User: The target is an ABM domain-containing protein from Actinomycetes: MSAENTKKPVIAITRFKAKPEDSEEVKDRHATLASTVRSAVPGLEEARLGRTEDGTWVGVWRWDSQESLRKAQELAHSLPEAEKAFALASDVTGDTLELLQES

The starting nanobody is: QLQLVESGGGLVQPGGSLRLSCEASGFISFITAMGWYRQAPGKQRELVAFISKGGSTNYADSVKGRFTISRDNAKNTVYLQMNSLRPEDTAIYYCATKLPPVFGDGPDKIYWGKGTPVTVSS

In silico complex, binder last:
């Protein structure tokens, strides 16, 4: 088998603010979005949503490769589920991490 | 879904004026800037003017002093007032938006409308 089969997982991090009264809807729309993306882009391995003590929401999505993430990025602006999920969000920022180690 | 609808193009004599408009729908919270590019026959598409969410503007040198970009946030609409039009302004004018990636980080992606033709001719 070729050396090209050296997929490196990546983590896509998304941070945002939302109104406290929208918290349950944020969670529901995140779940719907994750389900839609998992069906459309096979490389989505985990989709976690958390919140910091100061109330910042943090999505932490594990992808099996940069290529899978890129495919999802190219699709996302056409997904109604993504538009709906982020309609509740403000101050959206993102990061991408190469996953170098996990225990 | 992101959609951009342009209007206001047409035929006008040199020295004349036109006002273009573009209404955006979908992904409104992600749009970081809106504006206009243009493409003349046989040429590359070029920037005309952009206005950021915060109101900062950027113009191509060739249109400074003649074109004015403005926005109506309530309608998610951007306008291009084109004055003192010249034959070299003849082009298809495309509404454009900049959106960041939804997942992770990366460069903004530019999305285009269908374009509205502007002809400046005697």
């Amino acid at each position: 088998m070729s050396a090209e089969n050296t997929k490196k997982p990546v983590i896509a991090i998304t941070r945002f603010k939302a109104k406290p009264e929208d918290s349950e809807e944020v969670k529901d729309r995140h779940a719907t979005l994750a389900s839609t993306v998992r069906s459309a882009v096979p490389g989505l391995e985990e989709a976690r949503l958390g919140r910091t003590e100061d109330g910042t929401w943090v999505g932490v999505w594990r992808w099996d490769s940069q290529e899978s993430l890129r495919k999802a990025q190219e699709l996302a602006h056409s997904l109604p589920e993504a538009e709906k999920a982020f309609a509740l969000a403000s101050d959206v920022t993102g990061d991408t991490l190469e996953l170098l180690q996990e225990s | 879904q992101l959609q951009l609808v342009e209007s206001g193009g047409g035929l006008v004599q040199p020295g004349g004026s036109l006002r273009l408009s573009c209404e955006a729908s979908g992904f409104i919270s992600f749009i970081t800037a809106m504006g206009w590019y243009r493409q003349a026959p046989g040429k590359q598409r070029e920037l005309v003017a952009f206005i950021s969410k915060g109101g900062s503007t950027n113009y191509a040198d060739s249109v400074k002093g003649r074109f004015t970009i403005s926005r109506d946030n309530a309608k998610n609409t951007v306008y291009l007032q084109m004055n003192s039009l010249r034959p070299e302004d003849t082009a298809i004018y495309y509404c454009a938006t900049k959106l960041p990636p939804v997942f992770g980080d990366g460069p903004d992606k530019i999305y285009w409308g269908k374009g509205t033709p502007v002809t400046v001719s005697s």

Where do they meet?

Advisor: On a site formed by target helices and strands. Numbering each chain sequentially, the binder's CDR3 puts F103 among target L33, V37, W61, A72 and A76, while CDR1 lies against target H77, A82, E83, F86 and V92. All structures and binding outcomes here are computed, not measured.

User: What does F27Q do in CDR1?

Advisor: Computed binding goes down. F27 rests against target H77, A82 and E83, with a backbone hydrogen bond to E83. Glutamine keeps only the E83 packing. Binder F30 picks up H77 and A82, apparently without making up for the missing ring.

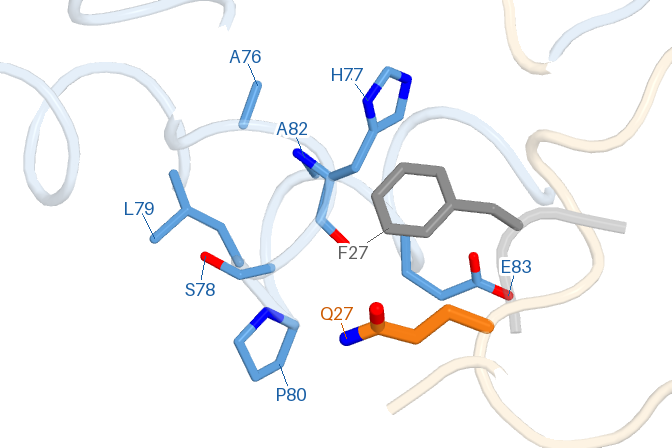
F27Q, with the old side chain gray, the new one orange, and target residues including H77, A82 and E83 blue. The close-ups each come from a single predicted structure, whose polar contacts are dashed; a bond that most other predictions lack is treated as absent in the text.

User: And D105S in CDR3?

Advisor: It is predicted to be helpful, and this mutant becomes the parent. Binder D105 sits close to target D95, and both are negative. Serine probably relieves that repulsion, while keeping the hydrogen bonds to target Q73 and T96 and adding one to the T96 backbone.

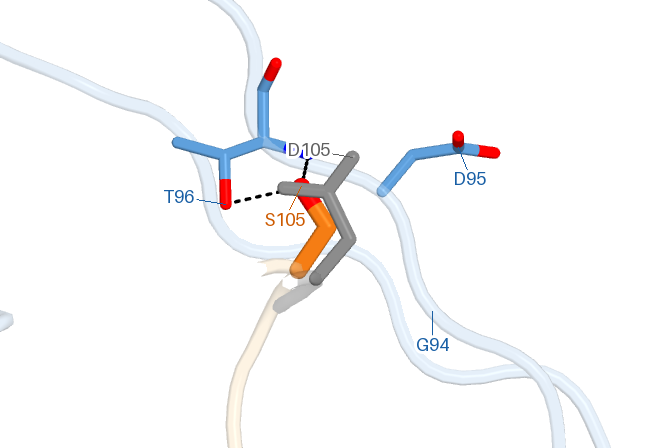
D105S beside target G94, D95 and T96.

User: What about F103L?

Advisor: Predicted affinity is lower than the parent's. Leucine still touches target W61 and A72 but loses L33, V37 and A76. Though hydrophobic, it seems too small to fill this pocket.

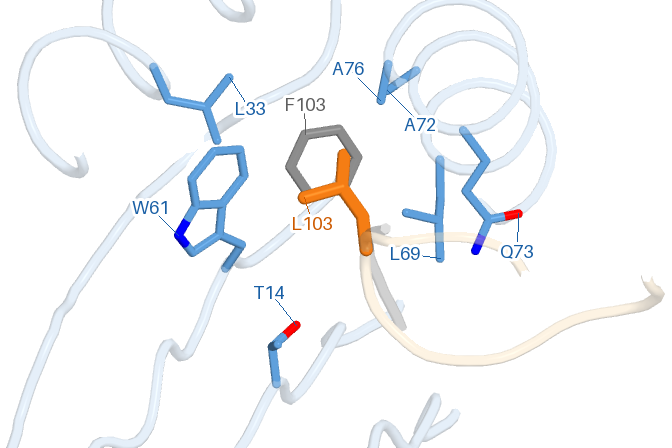
F103L with target L33, W61, A72 and A76.

User: How does S105I fare?

Advisor: This mutant is far less likely to bind, by the model. It has no reliable placement on the target, so its contacts are unknown. Isoleucine lacks the hydroxyl that bonds to target T96, and its branched bulk may crowd that strand.

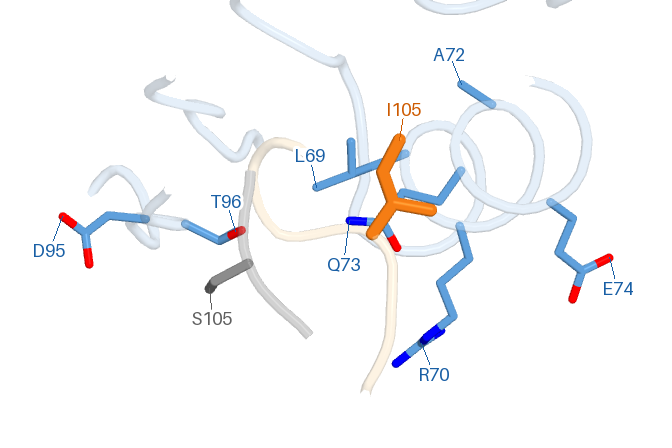
S105I laid onto the parent's pose, near target Q73, D95 and T96.

User: What happens with V102S in CDR3?

Advisor: Computed binding falls sharply. Valine nestles against target A76, H77 and F86. Serine keeps F86 and hydrogen-bonds to H77, but loses A76 and a backbone bond to target T14. A polar group appears to be a poor trade for nonpolar packing here.

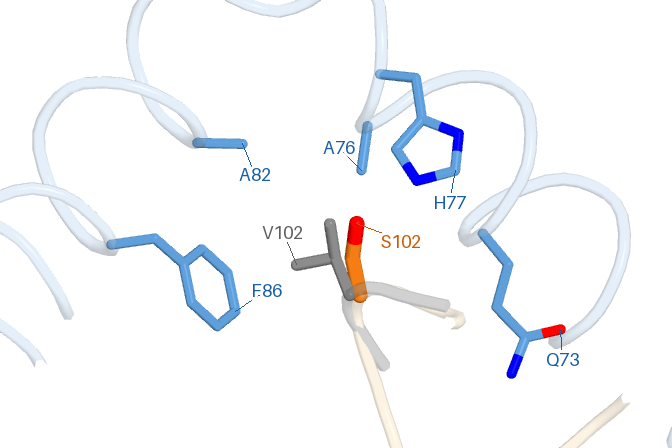
V102S among target A76, H77 and F86.

User: And L99Y, in the same loop?

Advisor: It is inferior by the score. Either side chain leans on target H77, so the larger ring finds no new partner. Binder S29 also switches its hydrogen bonding from target F86 to E83, but the contacts offer no clear cause.

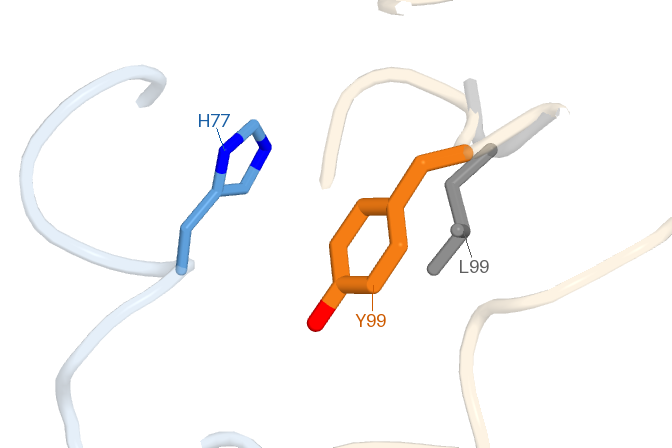
L99Y beside target H77.

User: What does F30W do in CDR1?

Advisor: The edit is predicted to be harmful. Tryptophan meets target F86 and V92, just as phenylalanine does. The extra bulk may fit less comfortably, although the contacts don't show it.

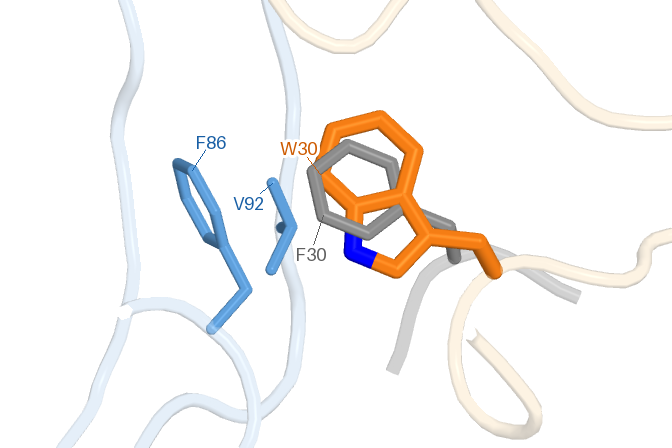
F30W with target F86 and V92.

User: How about G26K, nearby?

Advisor: Predicted affinity is lower. Glycine only grazes target E83, and lysine makes no lasting contact, so no salt bridge forms. Binder Q1 and S29 lose hydrogen bonds to target E83 and F86, suggesting that replacing the flexible glycine disturbs the loop.

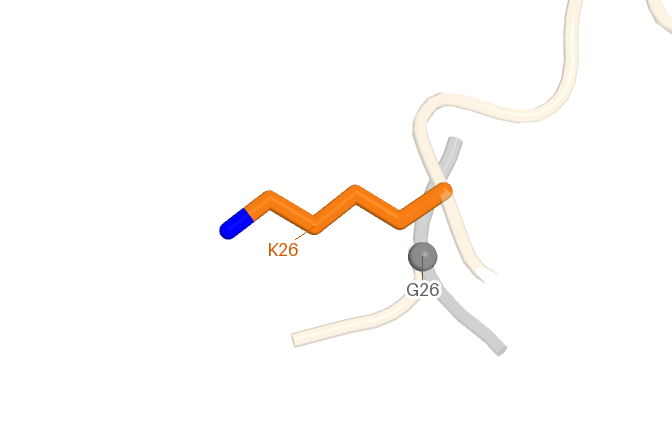
G26K, with the old binder laid onto the new pose and no target residue near enough to draw.

User: What about P100R in CDR3?

Advisor: Computed binding goes up, and the edit joins D105S in the parent. Arginine keeps proline's backbone hydrogen bond to target H77 and also reaches target V92. With no salt bridge evident, length may matter more than charge. Binder F27 meanwhile moves from target H77 and A82 to S78, L79 and P80.

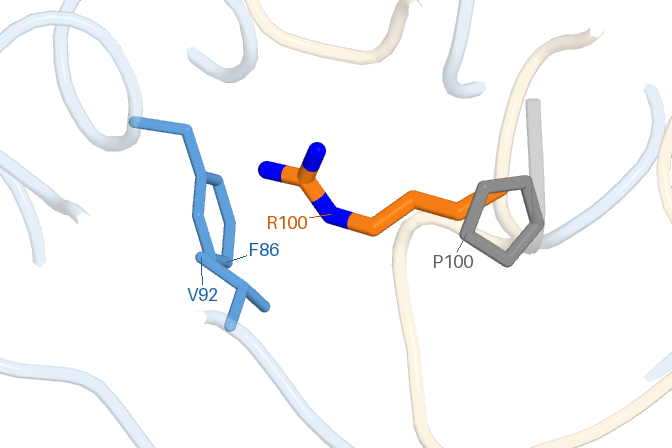
P100R near target F86 and V92.

User: And S105A?

Advisor: It is predicted to be harmless but no gain, so serine stays. Alanine loses the side-chain hydrogen bonds to target T96, yet still touches target D95 and bonds through its backbone to Q73 and T96. The hydroxyl thus looks dispensable, and being small and uncharged seems to be what counts.

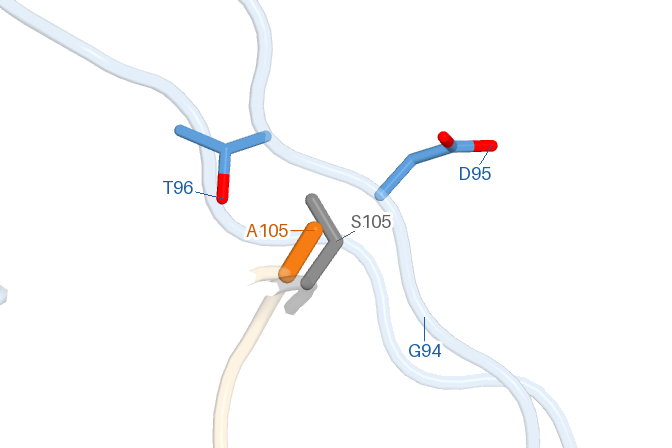
S105A beside target G94, D95 and T96.

User: How does F103H compare?

Advisor: Predicted affinity is far lower. In this parent, F103 lies against target W61, W63, A72, Q73 and A76, whereas the mutant yields no trustworthy arrangement. Histidine is aromatic too, but burying its polar nitrogens here is probably costly.

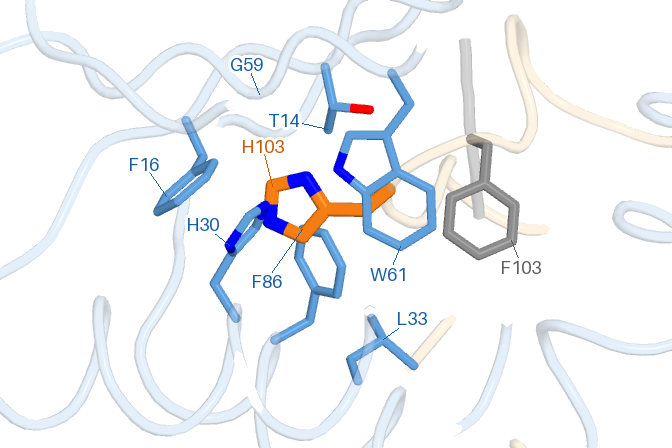
F103H with target L33, W61 and F86.

User: What does V102L do?

Advisor: It makes the nanobody less likely to bind, by the model. Leucine touches target A76, H77 and F86 as valine does, while the backbone hydrogen bond moves from target Q73 to T14. The longer side chain may nudge the loop out of its best fit.

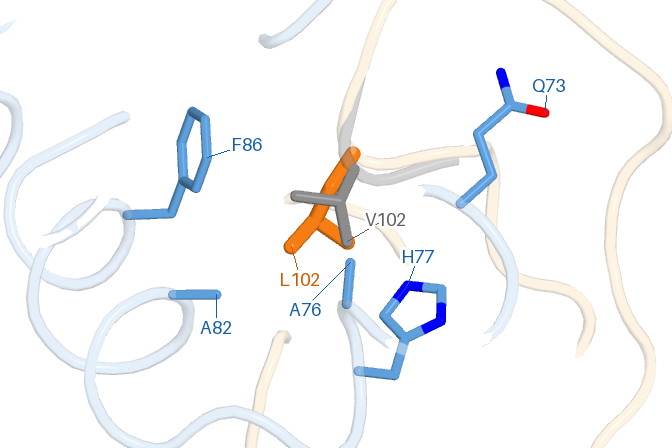
V102L among target Q73, A76, H77 and F86.

User: And F103N?

Advisor: Computed binding drops. The ring's packing around target W61 disappears, the binder shifts, and asparagine makes only a backbone hydrogen bond to target T14. A small polar residue presumably leaves the pocket unfilled.

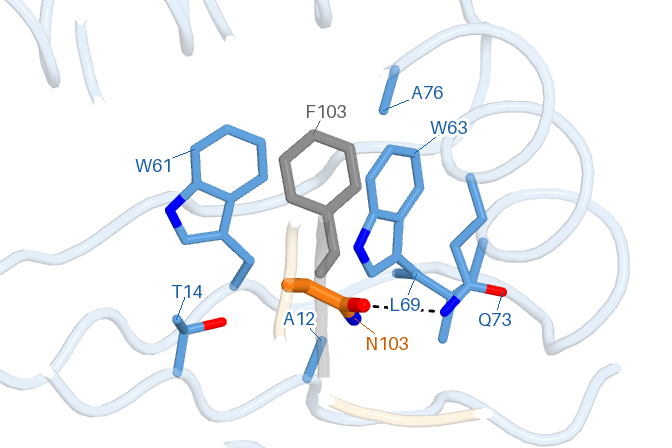
F103N with target T14, W61, W63 and Q73.

User: What about S29H in CDR1?

Advisor: Predicted affinity is about the same, and the parent keeps serine. S29 hydrogen-bonds to target E83 and touches F86. Histidine instead rests on target A89 and S90, bonding to the A89 backbone. One set of contacts seems to offset the other.

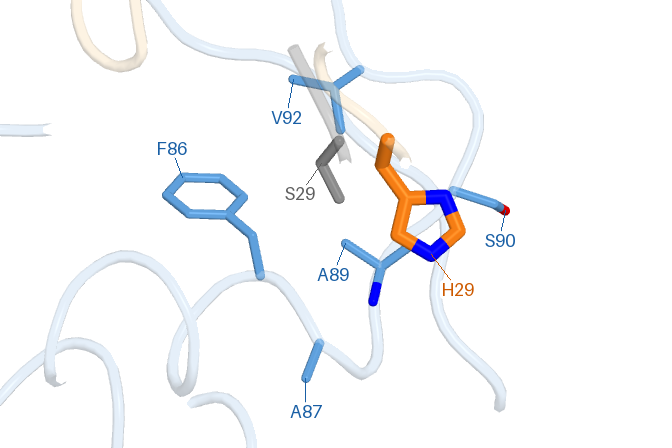
S29H, with the old binder laid onto the new pose, near target F86, A89 and S90.

User: How does F30L fare?

Advisor: It is superior by the score and is carried forward. In this parent, F30 contacts target H77, A82, E83 and F86. Leucine settles on target F86 and V92, and binder F27 returns to H77 and A82. The smaller residue may let CDR1 fit better, though F27 makes the same return in mutants that gain nothing.

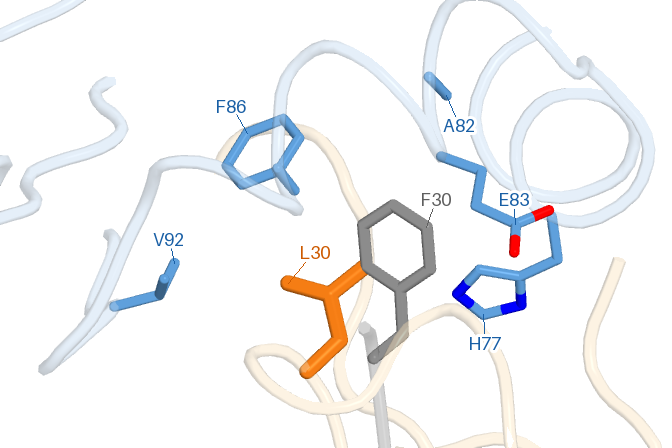
F30L with target H77, A82, E83, F86 and V92.

User: And D108P in CDR3?

Advisor: Computed binding is essentially unchanged, so aspartate stays. Neither residue holds a contact with the target, which may explain the tolerance.

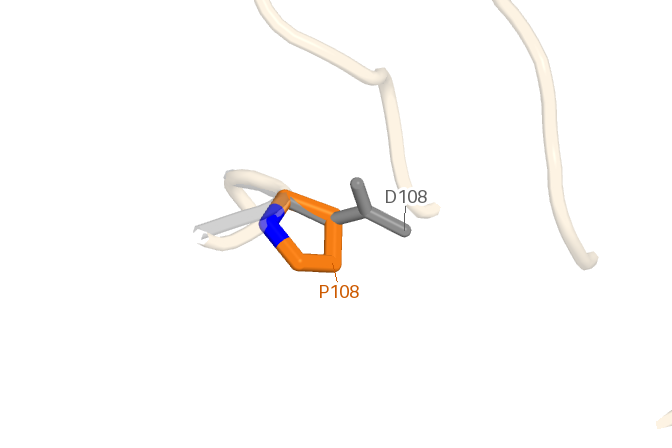
D108P, with no target residue near enough to draw.

User: What does R100N do?

Advisor: It is predicted to be harmful. The backbone hydrogen bond to target H77 survives, but asparagine touches target F86 in place of V92 and T93. Like proline, it seems too short to reach those residues.

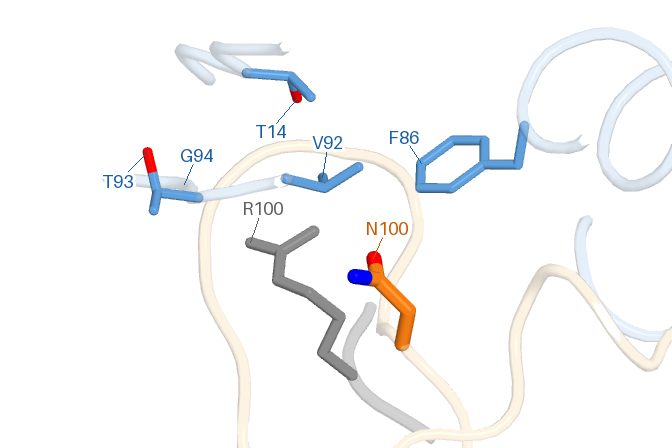
R100N near target F86, V92 and T93.

User: Which design comes out best overall?

Advisor: The one carrying D105S, P100R and F30L. Its predicted affinity is far higher than the starting nanobody's, and its interface is modelled with confidence.

Its sequence is: QLQLVESGGGLVQPGGSLRLSCEASGFISLITAMGWYRQAPGKQRELVAFISKGGSTNYADSVKGRFTISRDNAKNTVYLQMNSLRPEDTAIYYCATKLRPVFGSGPDKIYWGKGTPVTVSS

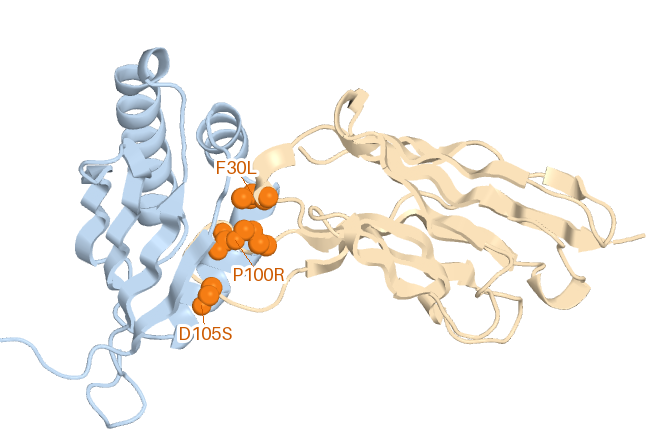
The final complex, with the target pale blue, the binder pale orange and the side chains that differ from the start as orange spheres.

User: So what does this target want from a binder?

Advisor: The predictions favor a closely fitted hydrophobic core in CDR3: phenylalanine at 103 for the pocket around target W61, and valine at 102 against target A76 and F86. Around it, they favor a long side chain such as arginine at binder position 100, reaching target V92 and T93, and a small neutral one at 105, beside target D95. Backbone hydrogen bonds tie this loop to target T14, Q73, H77 and T96.

In CDR1, they favor phenylalanine at 27 against target H77, A82 and E83, and leucine at 30 against target F86 and V92. Binder positions 29 and 108 tolerate the edits tried.

By the same predictions, a binder should avoid polar residues at 102 and 103, a smaller side chain at 103, negative charge or bulk at 105, larger side chains at 30, 99 and 102, and lysine in place of G26.